Engineer: The target is a permease from Leptospira tipperaryensis, possibly just one domain of it. The site spans several strands, their neighbouring loops and a helix near the C-terminus.

Target sequence: MIVYGILLLLDIDRVAARSAASSAIIRERVAFGFDRLEFINTDYEALYFKNANGADIYLYPGFAVIKELKRDEFGIIDLRDIVIEHRALHFLEQEYLPKDSPIVDKTWTYVNKNGSPDRRFKENPEIPILLYHEIYLRSKSGLNEAFSFSNPEVGKKFCESLSNYLSVIGKLNWSLDDKVN

Starting minibinder, 70 residues long: MSKEKIFSKIKKMLEFLKKAFENEEIKKELIKAEIDLGIEIVKILKELGALEKDIEFGDPDDYSLEFKEN

A model of the two together, with the target as the first chain:
Amino acid sequence: MIVYGILLLLDIDRVAARSAASSAIIRERVAFGFDRLEFINTDYEALYFKNANGADIYLYPGFAVIKELKRDEFGIIDLRDIVIEHRALHFLEQEYLPKDSPIVDKTWTYVNKNGSPDRRFKENPEIPILLYHEIYLRSKSGLNEAFSFSNPEVGKKFCESLSNYLSVIGKLNWSLDDKVN
Amino acid sequence: MSKEKIFSKIKKMLEFLKKAFENEEIKKELIKAEIDLGIEIVKILKELGALEKDIEFGDPDDYSLEFKEN
């Protein structure tokens, strides 16, 4: 399985789209692991993953810490403020084909209006359409991330479990601004 | 945000999380949800080839989160 972090561009509405193409996006592979921030004294190792924006996310119970790699700056996200959306994605893959992605259809690099290959192009390779699972994470505090999973069943179950975890966090009645001094 | 301000906010968040864990019903529900999420993360790590052995999660009632400050 491959997990991609997707760079979100302001002039592209990826949330409404049911399909995407590797030639039309900027993405990089995401590594998952456990790590801890040196300034948090706890036995808990946070779930850590890199995102496509060059910031690392550390998931703690109830909050997330965003570590900017280039600026040594941190952000805190209250998990109650996170909006999650996830869905199946039909992906036109022109790069490496993951072994665990179902092929749901095929198309061509150049197509006529009727979907047939445009024969005016001598080099007109076939493009497989893969089934991925994609997640969007947004918050008012500045989280704006998208990830895709090449294994759609594994990706979907992770997204459902994360959504349930955020729902439970929403039951906590606490505030970061409760006491300023 | 400066590193100093971040430390202050994190300390407040850890203290509030400690108080939330004093409610046994919320604590049990949160631990269960965290373990369920951890199971799905372990599946991801296996599918990435980053994990060689199965990881078993313990009883939710035995799970604890400690916050320590120096």
């Amino acid at each position: 399985m491959i997990v991609y972090g997707i760079l979100l561009l302001l002039d592209i509405d990826r949330v409404a789209a049911r399909s995407a193409a590797s030639s039309a996006i900027i993405r990089e592979r995401v590594a998952f692991g456990f790590d801890r921030l040196e300034f948090i004294n706890t036995d808990y190792e946070a779930l850590y993953f890199k995102n496509a924006n060059g910031a690392d996310i550390y998931l703690y119970p109830g909050f997330a810490v965003i570590k900017e790699l280039k600026r040594d700056e941190f952000g805190i996200i209250d998990l109650r403020d996170i909006v999650i959306e996830h869905r199946a994605l039909h992906f036109l893959e022109q790069e490496y084909l993951p072994k665990d992605s179902p092929i749901v259809d095929k198309t061509w690099t150049y197509v006529n209006k009727n979907g047939s290959p445009d024969r005016r192009f001598k080099e007109n390779p076939e493009i497989p359409i893969l089934l991925y699972h994609e997640i969007y994470l947004r918050s008012k505090s500045g989280l704006n991330e998208a990830f895709s999973f090449s294994n759609p069943e594994v990706g979907k179950k992770f997204c459902e479990s994360l959504s349930n975890y955020l729902s439970v966090i929403g039951k906590l009645n606490w505030s970061l601004d409760d006491k300023v001094n | 945000m400066s590193k100093e301000k971040i430390f202050s906010k994190i300390k407040k968040m850890l203290e509030f999380l400690k108080k939330a864990f004093e409610n046994e019903e919320i604590k049990k529900e949160l631990i269960k949800a965290e373990i369920d999420l951890g199971i799905e993360i372990v599946k991801i790590l296996k599918e990435l080839g980053a994990l060689e052995k199965d990881i078993e999660f313990g009883d939710p009632d035995d799970y604890s989160l400690e916050f320590k400050e120096n």

Analyst: All structures and binding outcomes here come from computed complexes and their interface scores, not from measurement.

Engineer: The first round gives the binder lysine in place of Met1, at its tip, and tyrosine in place of Lys3, in its first helix. What happens?

Analyst: Predicted binding is essentially unchanged. Neither version has a reliable placement on the target, so there are no contacts to compare. The starting design remains the current lead.

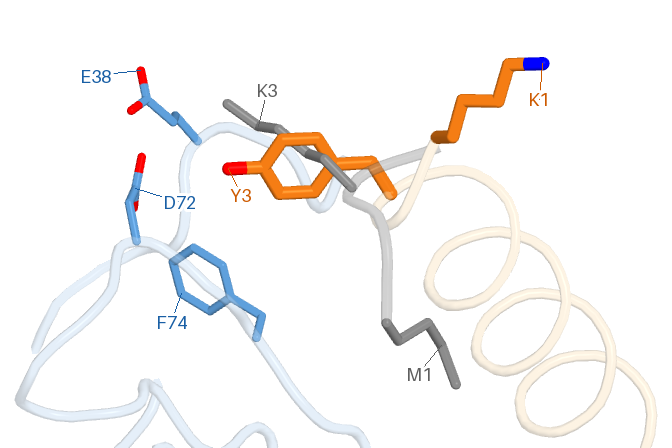
Lysine in place of Met1 and tyrosine in place of Lys3, with old side chains gray, new ones orange and target Glu38, Asp72 and Phe74 blue. These views use one predicted model apiece and draw its polar contacts as dashes; only those that persist from model to model count as bonds in the text.

Engineer: What about phenylalanine in place of Ile6 and isoleucine in place of Phe16, in the first helix, with isoleucine in place of Leu30 in the second?

Analyst: Predicted binding is greatly improved, and this becomes the current lead. A defined complex emerges: binder Phe6 nestles among target Phe39, Val65, Phe74, Gly75 and Ile76, Ile16 meets target Leu176, and Ile30 meets target Pro61, Ile169 and Leu172. The ring plausibly anchors the helix in a hydrophobic patch, but the changes share the credit.

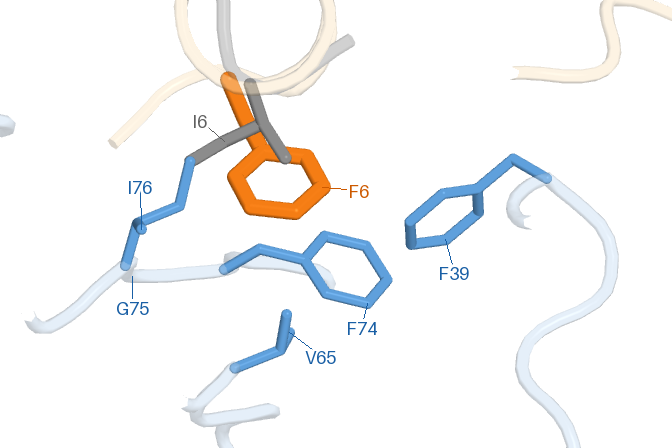
Phenylalanine in place of Ile6, with target Phe39, Val65, Phe74, Gly75 and Ile76.

Engineer: Next come glutamine in place of Lys9, arginine in place of Ile41 and leucine in place of Phe67.

Analyst: That design is predicted to bind worse and is dropped. In the second helix, Arg41 keeps isoleucine's contacts with target Phe34, Leu47 and Phe158 and hydrogen-bonds to target Tyr44, but its charge may suit those oily neighbours poorly. On the binder's strand, Leu67 only grazes target Phe39, where the ring had rested. Gln9 makes fuller contact with target Ile76.

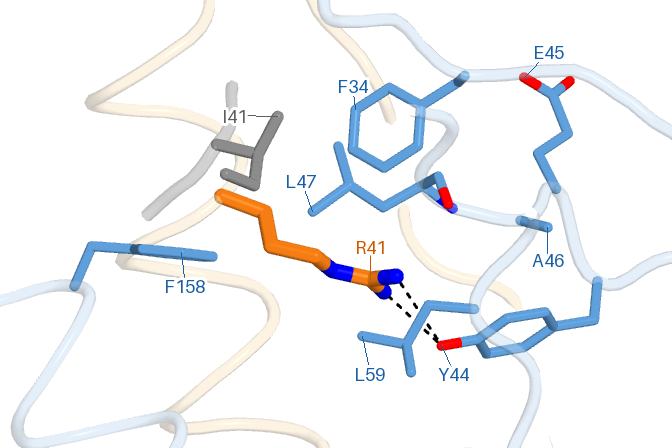
Arginine in place of Ile41, with target Phe34, Tyr44, Leu47 and Phe158.

Engineer: And alanine in place of Glu40, in the second helix, with leucine in place of Glu56, in a loop?

Analyst: Predicted binding is reduced, so neither stays. Position 40 remains marginal, near target Ser161, and Leu56 loses glutamate's faint contact with target Tyr44. Packing shifts both ways elsewhere, leaving no clear explanation.

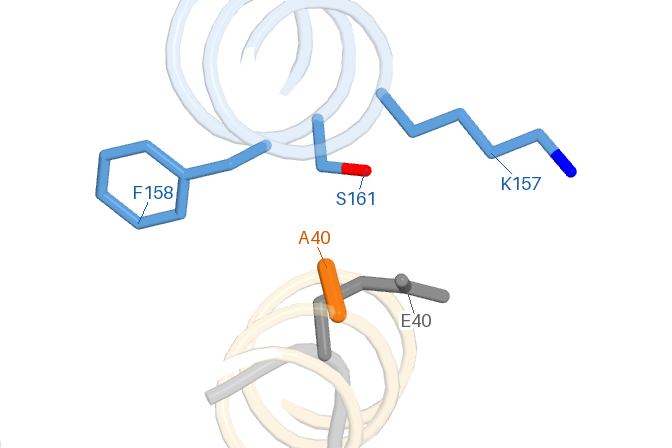
Alanine in place of Glu40, with target Lys157, Phe158 and Ser161.

Engineer: How does methionine in place of Lys53 fare alone?

Analyst: It is predicted to impair binding, so lysine stays. This loop residue brushes target Glu45, whereas methionine finds no lasting partner. A weak charge attraction may be lost, and binder Ile30 and Ile31 also lose their packing against target Pro61.

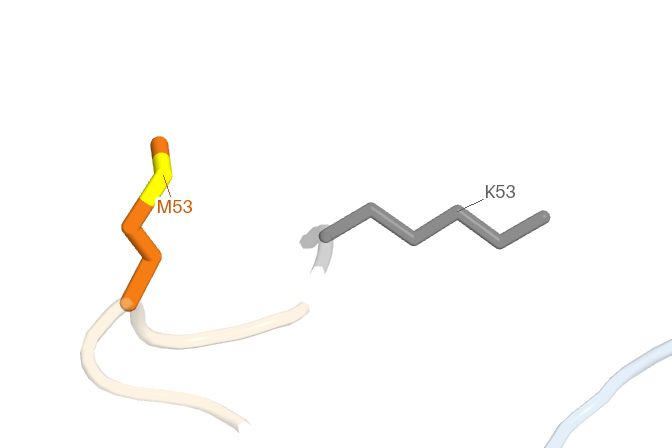
Methionine in place of Lys53, with the old binder overlaid on the new pose and no target residue near enough to draw.

Engineer: What does phenylalanine in place of Glu34 do in the second helix?

Analyst: It gives a better predicted binder, now the current lead. Glutamate lay against target Pro61 and Tyr165. The ring keeps both and adds target Tyr44, Leu47, Leu59 and Tyr60, suggesting that a broad, nonpolar side chain fills this aromatic-rich pocket more completely.

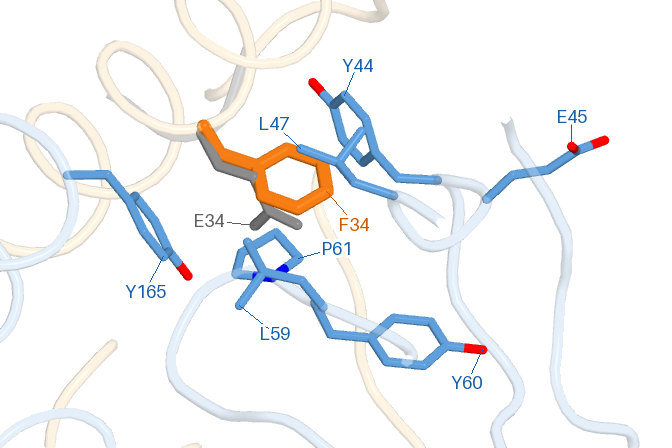
Phenylalanine in place of Glu34, with target Tyr44, Leu47, Leu59, Tyr60, Pro61 and Tyr165.

Engineer: And leucine in place of Glu66, on the strand?

Analyst: It is inferior by the score and is discarded. The backbone hydrogen bond from Glu66 to target Asn41 disappears, as do bonds from binder Gly58 to target Tyr44 and binder Tyr63 to target Thr42. Leucine has the same backbone groups, so it probably acts by shifting this stretch of chain.

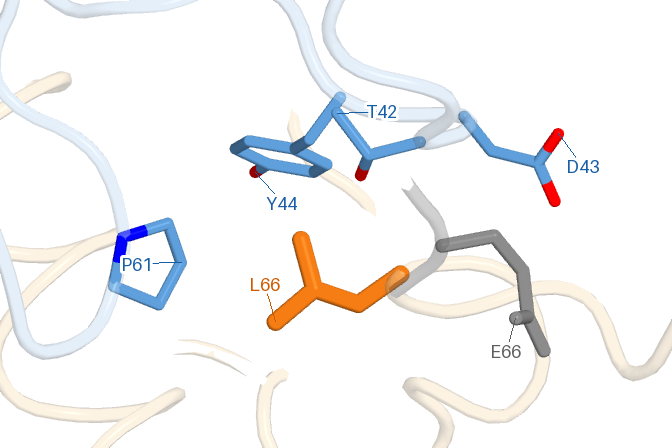
Leucine in place of Glu66, with the old binder overlaid on the new pose, beside target Thr42, Asp43, Tyr44 and Pro61.

Engineer: Now take tyrosine in place of Lys5, arginine in place of Phe34 and proline in place of Ile41.

Analyst: Predicted binding is sharply reduced, and the current lead stands. The binder no longer docks convincingly. Lys5 had no stable partner, but arginine brings charge to the ring's pocket, and proline may disrupt the helix where Ile41 met target Phe32, Phe34, Phe49 and Phe158. Their effects cannot be separated.

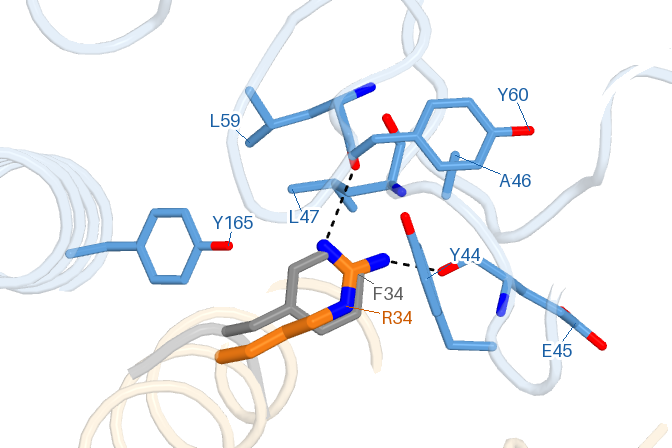
Arginine in place of Phe34, with target Tyr44, Leu47, Leu59, Tyr60 and Tyr165.

Engineer: What of phenylalanine in place of Ile16, glutamine in place of Phe34 and tyrosine in place of Lys68?

Analyst: That is a poorer predicted binder and is set aside. Position 16 still meets target Trp174. Gln34 hydrogen-bonds to target Tyr165 and the Leu59 backbone but loses target Tyr44. Just past the strand, Tyr68 trades packing and a backbone bond with target Phe39 for contact with target Asn41. The new bonds apparently do not offset the losses.

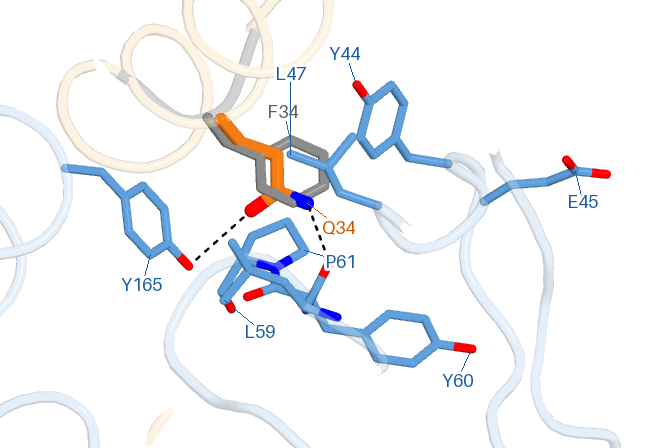
Glutamine in place of Phe34, with target Tyr44, Leu47, Leu59, Tyr60, Pro61 and Tyr165.

Engineer: Suppose the binder has methionine in place of Phe34, leucine in place of Ile41 and aspartate in place of Glu47, all in the second helix.

Analyst: It is predicted to bind much worse, so none is kept. Met34 lacks the ring's contacts with target Leu47, Leu59 and Tyr60. Leu41 stays among the target's phenylalanines but loses target Phe49, and the shorter Asp47 loses target Met1. A less completely filled pocket may contribute.

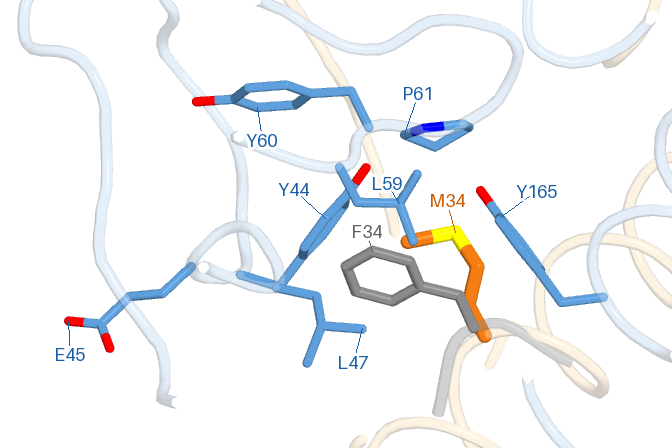
Methionine in place of Phe34, with target Tyr44, Leu47, Leu59, Tyr60, Pro61 and Tyr165.

Engineer: How about lysine in place of Phe7, glutamine in place of Glu29 and glutamate in place of Leu65?

Analyst: Together they are predicted to impair binding and are dropped. Each removes something: the first helix's Phe7 contact with target Phe39, the second helix's Glu29 salt bridge to target Lys171, and the strand's Leu65 contact with target Phe63. Glu65 merely skims target Tyr44. Any of these losses could matter.

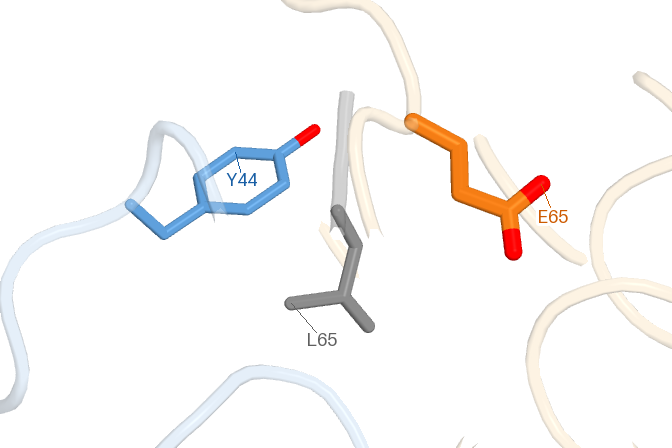
Glutamate in place of Leu65, with the old binder overlaid on the new pose, beside target Tyr44.

Engineer: And leucine in place of Phe34, by itself?

Analyst: Predicted binding is greatly reduced, so phenylalanine stays. Leucine touches target Tyr44, Pro61 and Tyr165 but, like methionine, misses target Leu47, Leu59 and Tyr60. This isolated change suggests that hydrophobicity is not enough, and that the ring's size and flat shape matter.

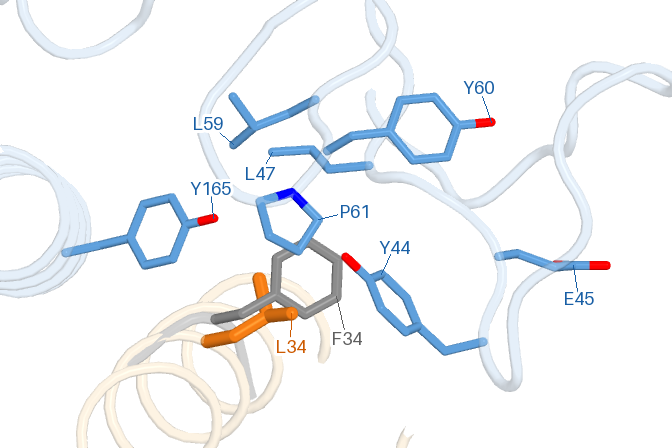
Leucine in place of Phe34, with target Tyr44, Leu47, Leu59, Tyr60, Pro61 and Tyr165.

Engineer: This round has tyrosine in place of Lys9, methionine in place of Ile31 and tyrosine in place of Leu37.

Analyst: It is far inferior by the score and is discarded. Position 9 still only brushes target Ile76, while Met31 sits more snugly against target Tyr44 and Pro61. Tyr37 gains target Leu59 but loses target Phe158 and Tyr165, and binder Phe34 and Ile41 each give up some packing. The bulkier residue may crowd its neighbours on the helix.

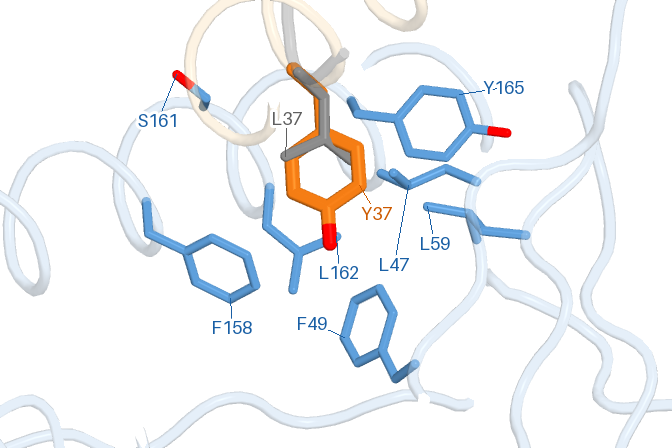
Tyrosine in place of Leu37, with target Leu47, Leu59, Phe158, Ser161, Leu162 and Tyr165.

Engineer: What follows from glutamate in place of Met1 and threonine in place of Lys9?

Analyst: Predicted binding is about unchanged, and the current lead stays. Thr9 settles against target Ile76, which lysine only grazed, while position 1 loses its backbone hydrogen bond to target Phe74. Gains and losses may cancel.

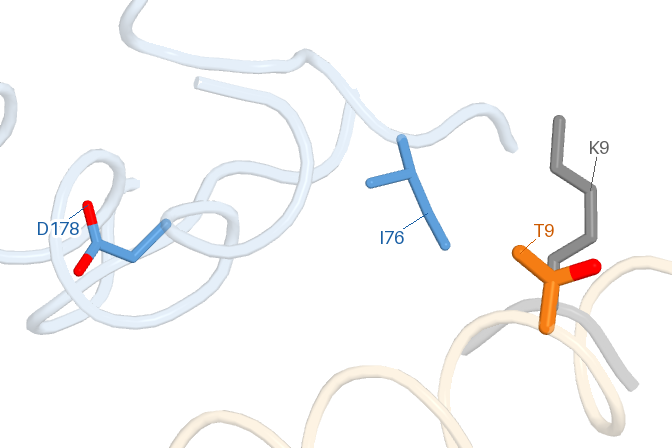
Threonine in place of Lys9, with target Ile76 and Asp178.

Engineer: And isoleucine in place of Val42, with tyrosine in place of Lys68?

Analyst: The design is roughly level by the score, so neither is adopted. In the second helix, Ile42 meets target Phe34 as valine did. Tyr68 keeps the backbone bond to target Phe39 this time, while exchanging packing there for packing and a hydrogen bond with target Asn41, seemingly an even trade.

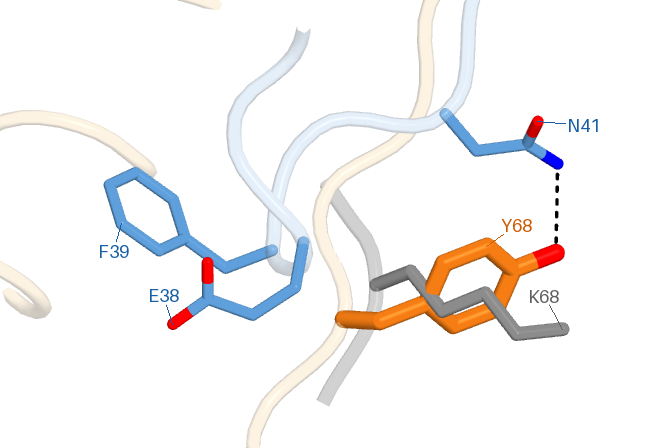
Tyrosine in place of Lys68, with target Glu38, Phe39 and Asn41.

Engineer: What about asparagine in place of Ile16 and serine in place of Leu48?

Analyst: The pair is predicted to improve binding, and both enter the current lead. Asn16 preserves contact with target Trp174 and adds a hydrogen bond to the backbone of target Ser175. Late in the second helix, Ser48 replaces leucine's packing against target Met1 with a bond to that residue's backbone. Small polar side chains may suit these accessible backbone groups, though neither change is tested alone.

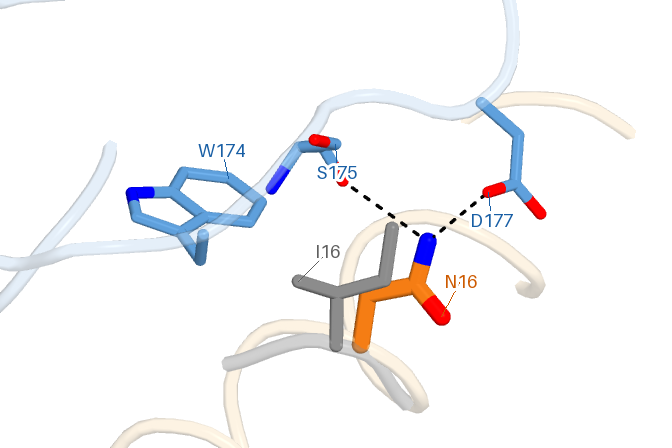
Asparagine in place of Ile16, with target Trp174, Ser175 and Asp177.

Engineer: And arginine in place of Met13, with tyrosine in place of Ile55?

Analyst: Predicted binding is practically unchanged, so neither is carried forward. In the first helix, Arg13 keeps target Leu176 but loses target Phe63, Ile76 and Trp174. In the loop, Tyr55 meets target Phe34 as isoleucine did. Contacts regained elsewhere, including binder Tyr63's bond to target Thr42, may compensate.

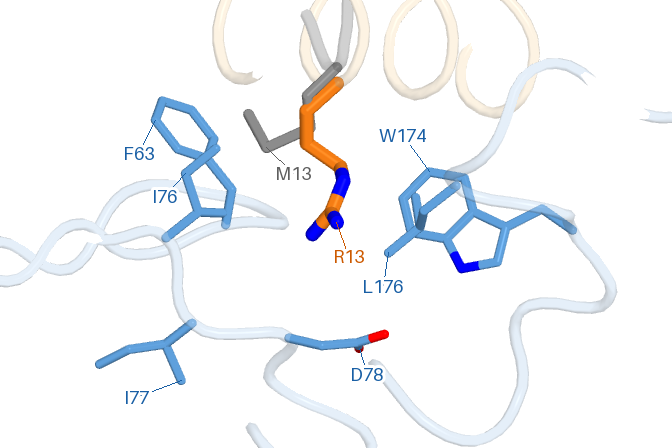
Arginine in place of Met13, with target Phe63, Ile76, Trp174 and Leu176.

Engineer: Which design comes out best overall?

Analyst: The one carrying Phe6, Asn16, Ile30, Phe34 and Ser48. It is predicted to bind far better than the start, with a confidently modelled interface.

Final sequence: MSKEKFFSKIKKMLENLKKAFENEEIKKEIIKAFIDLGIEIVKILKESGALEKDIEFGDPDDYSLEFKEN

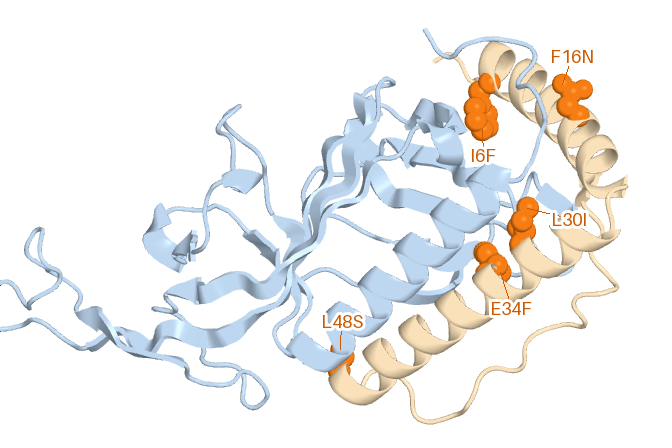
The whole final complex, with the target pale blue, the binder pale orange and side chains that differ from the start as orange spheres.

Engineer: So what does this target want from a binder?

Analyst: The predictions favor hydrophobic faces on both helices. The clearest preference is phenylalanine at binder position 34, reaching target Leu47, Leu59 and Tyr60. Beside it, aliphatic Leu37 and Ile41 cover the area around target Phe158, Ile30 meets target Ile169 and Leu172, and aromatic Phe6 sits by target Phe39 and Phe74, though support for these comes from grouped changes.

Around that core, they favor polar contacts: binder Asn16 and Ser48 bonding to target backbone, Glu29 pairing with target Lys171, and the backbone of Glu66 and Lys68 aligning with target Asn41 and Phe39. They argue against leucine at binder positions 34 or 66 and methionine at 53. Less directly, they caution against other nonaromatic residues at 34, extra bulk at 37, charge or proline at 41, and charge at 7 or 65.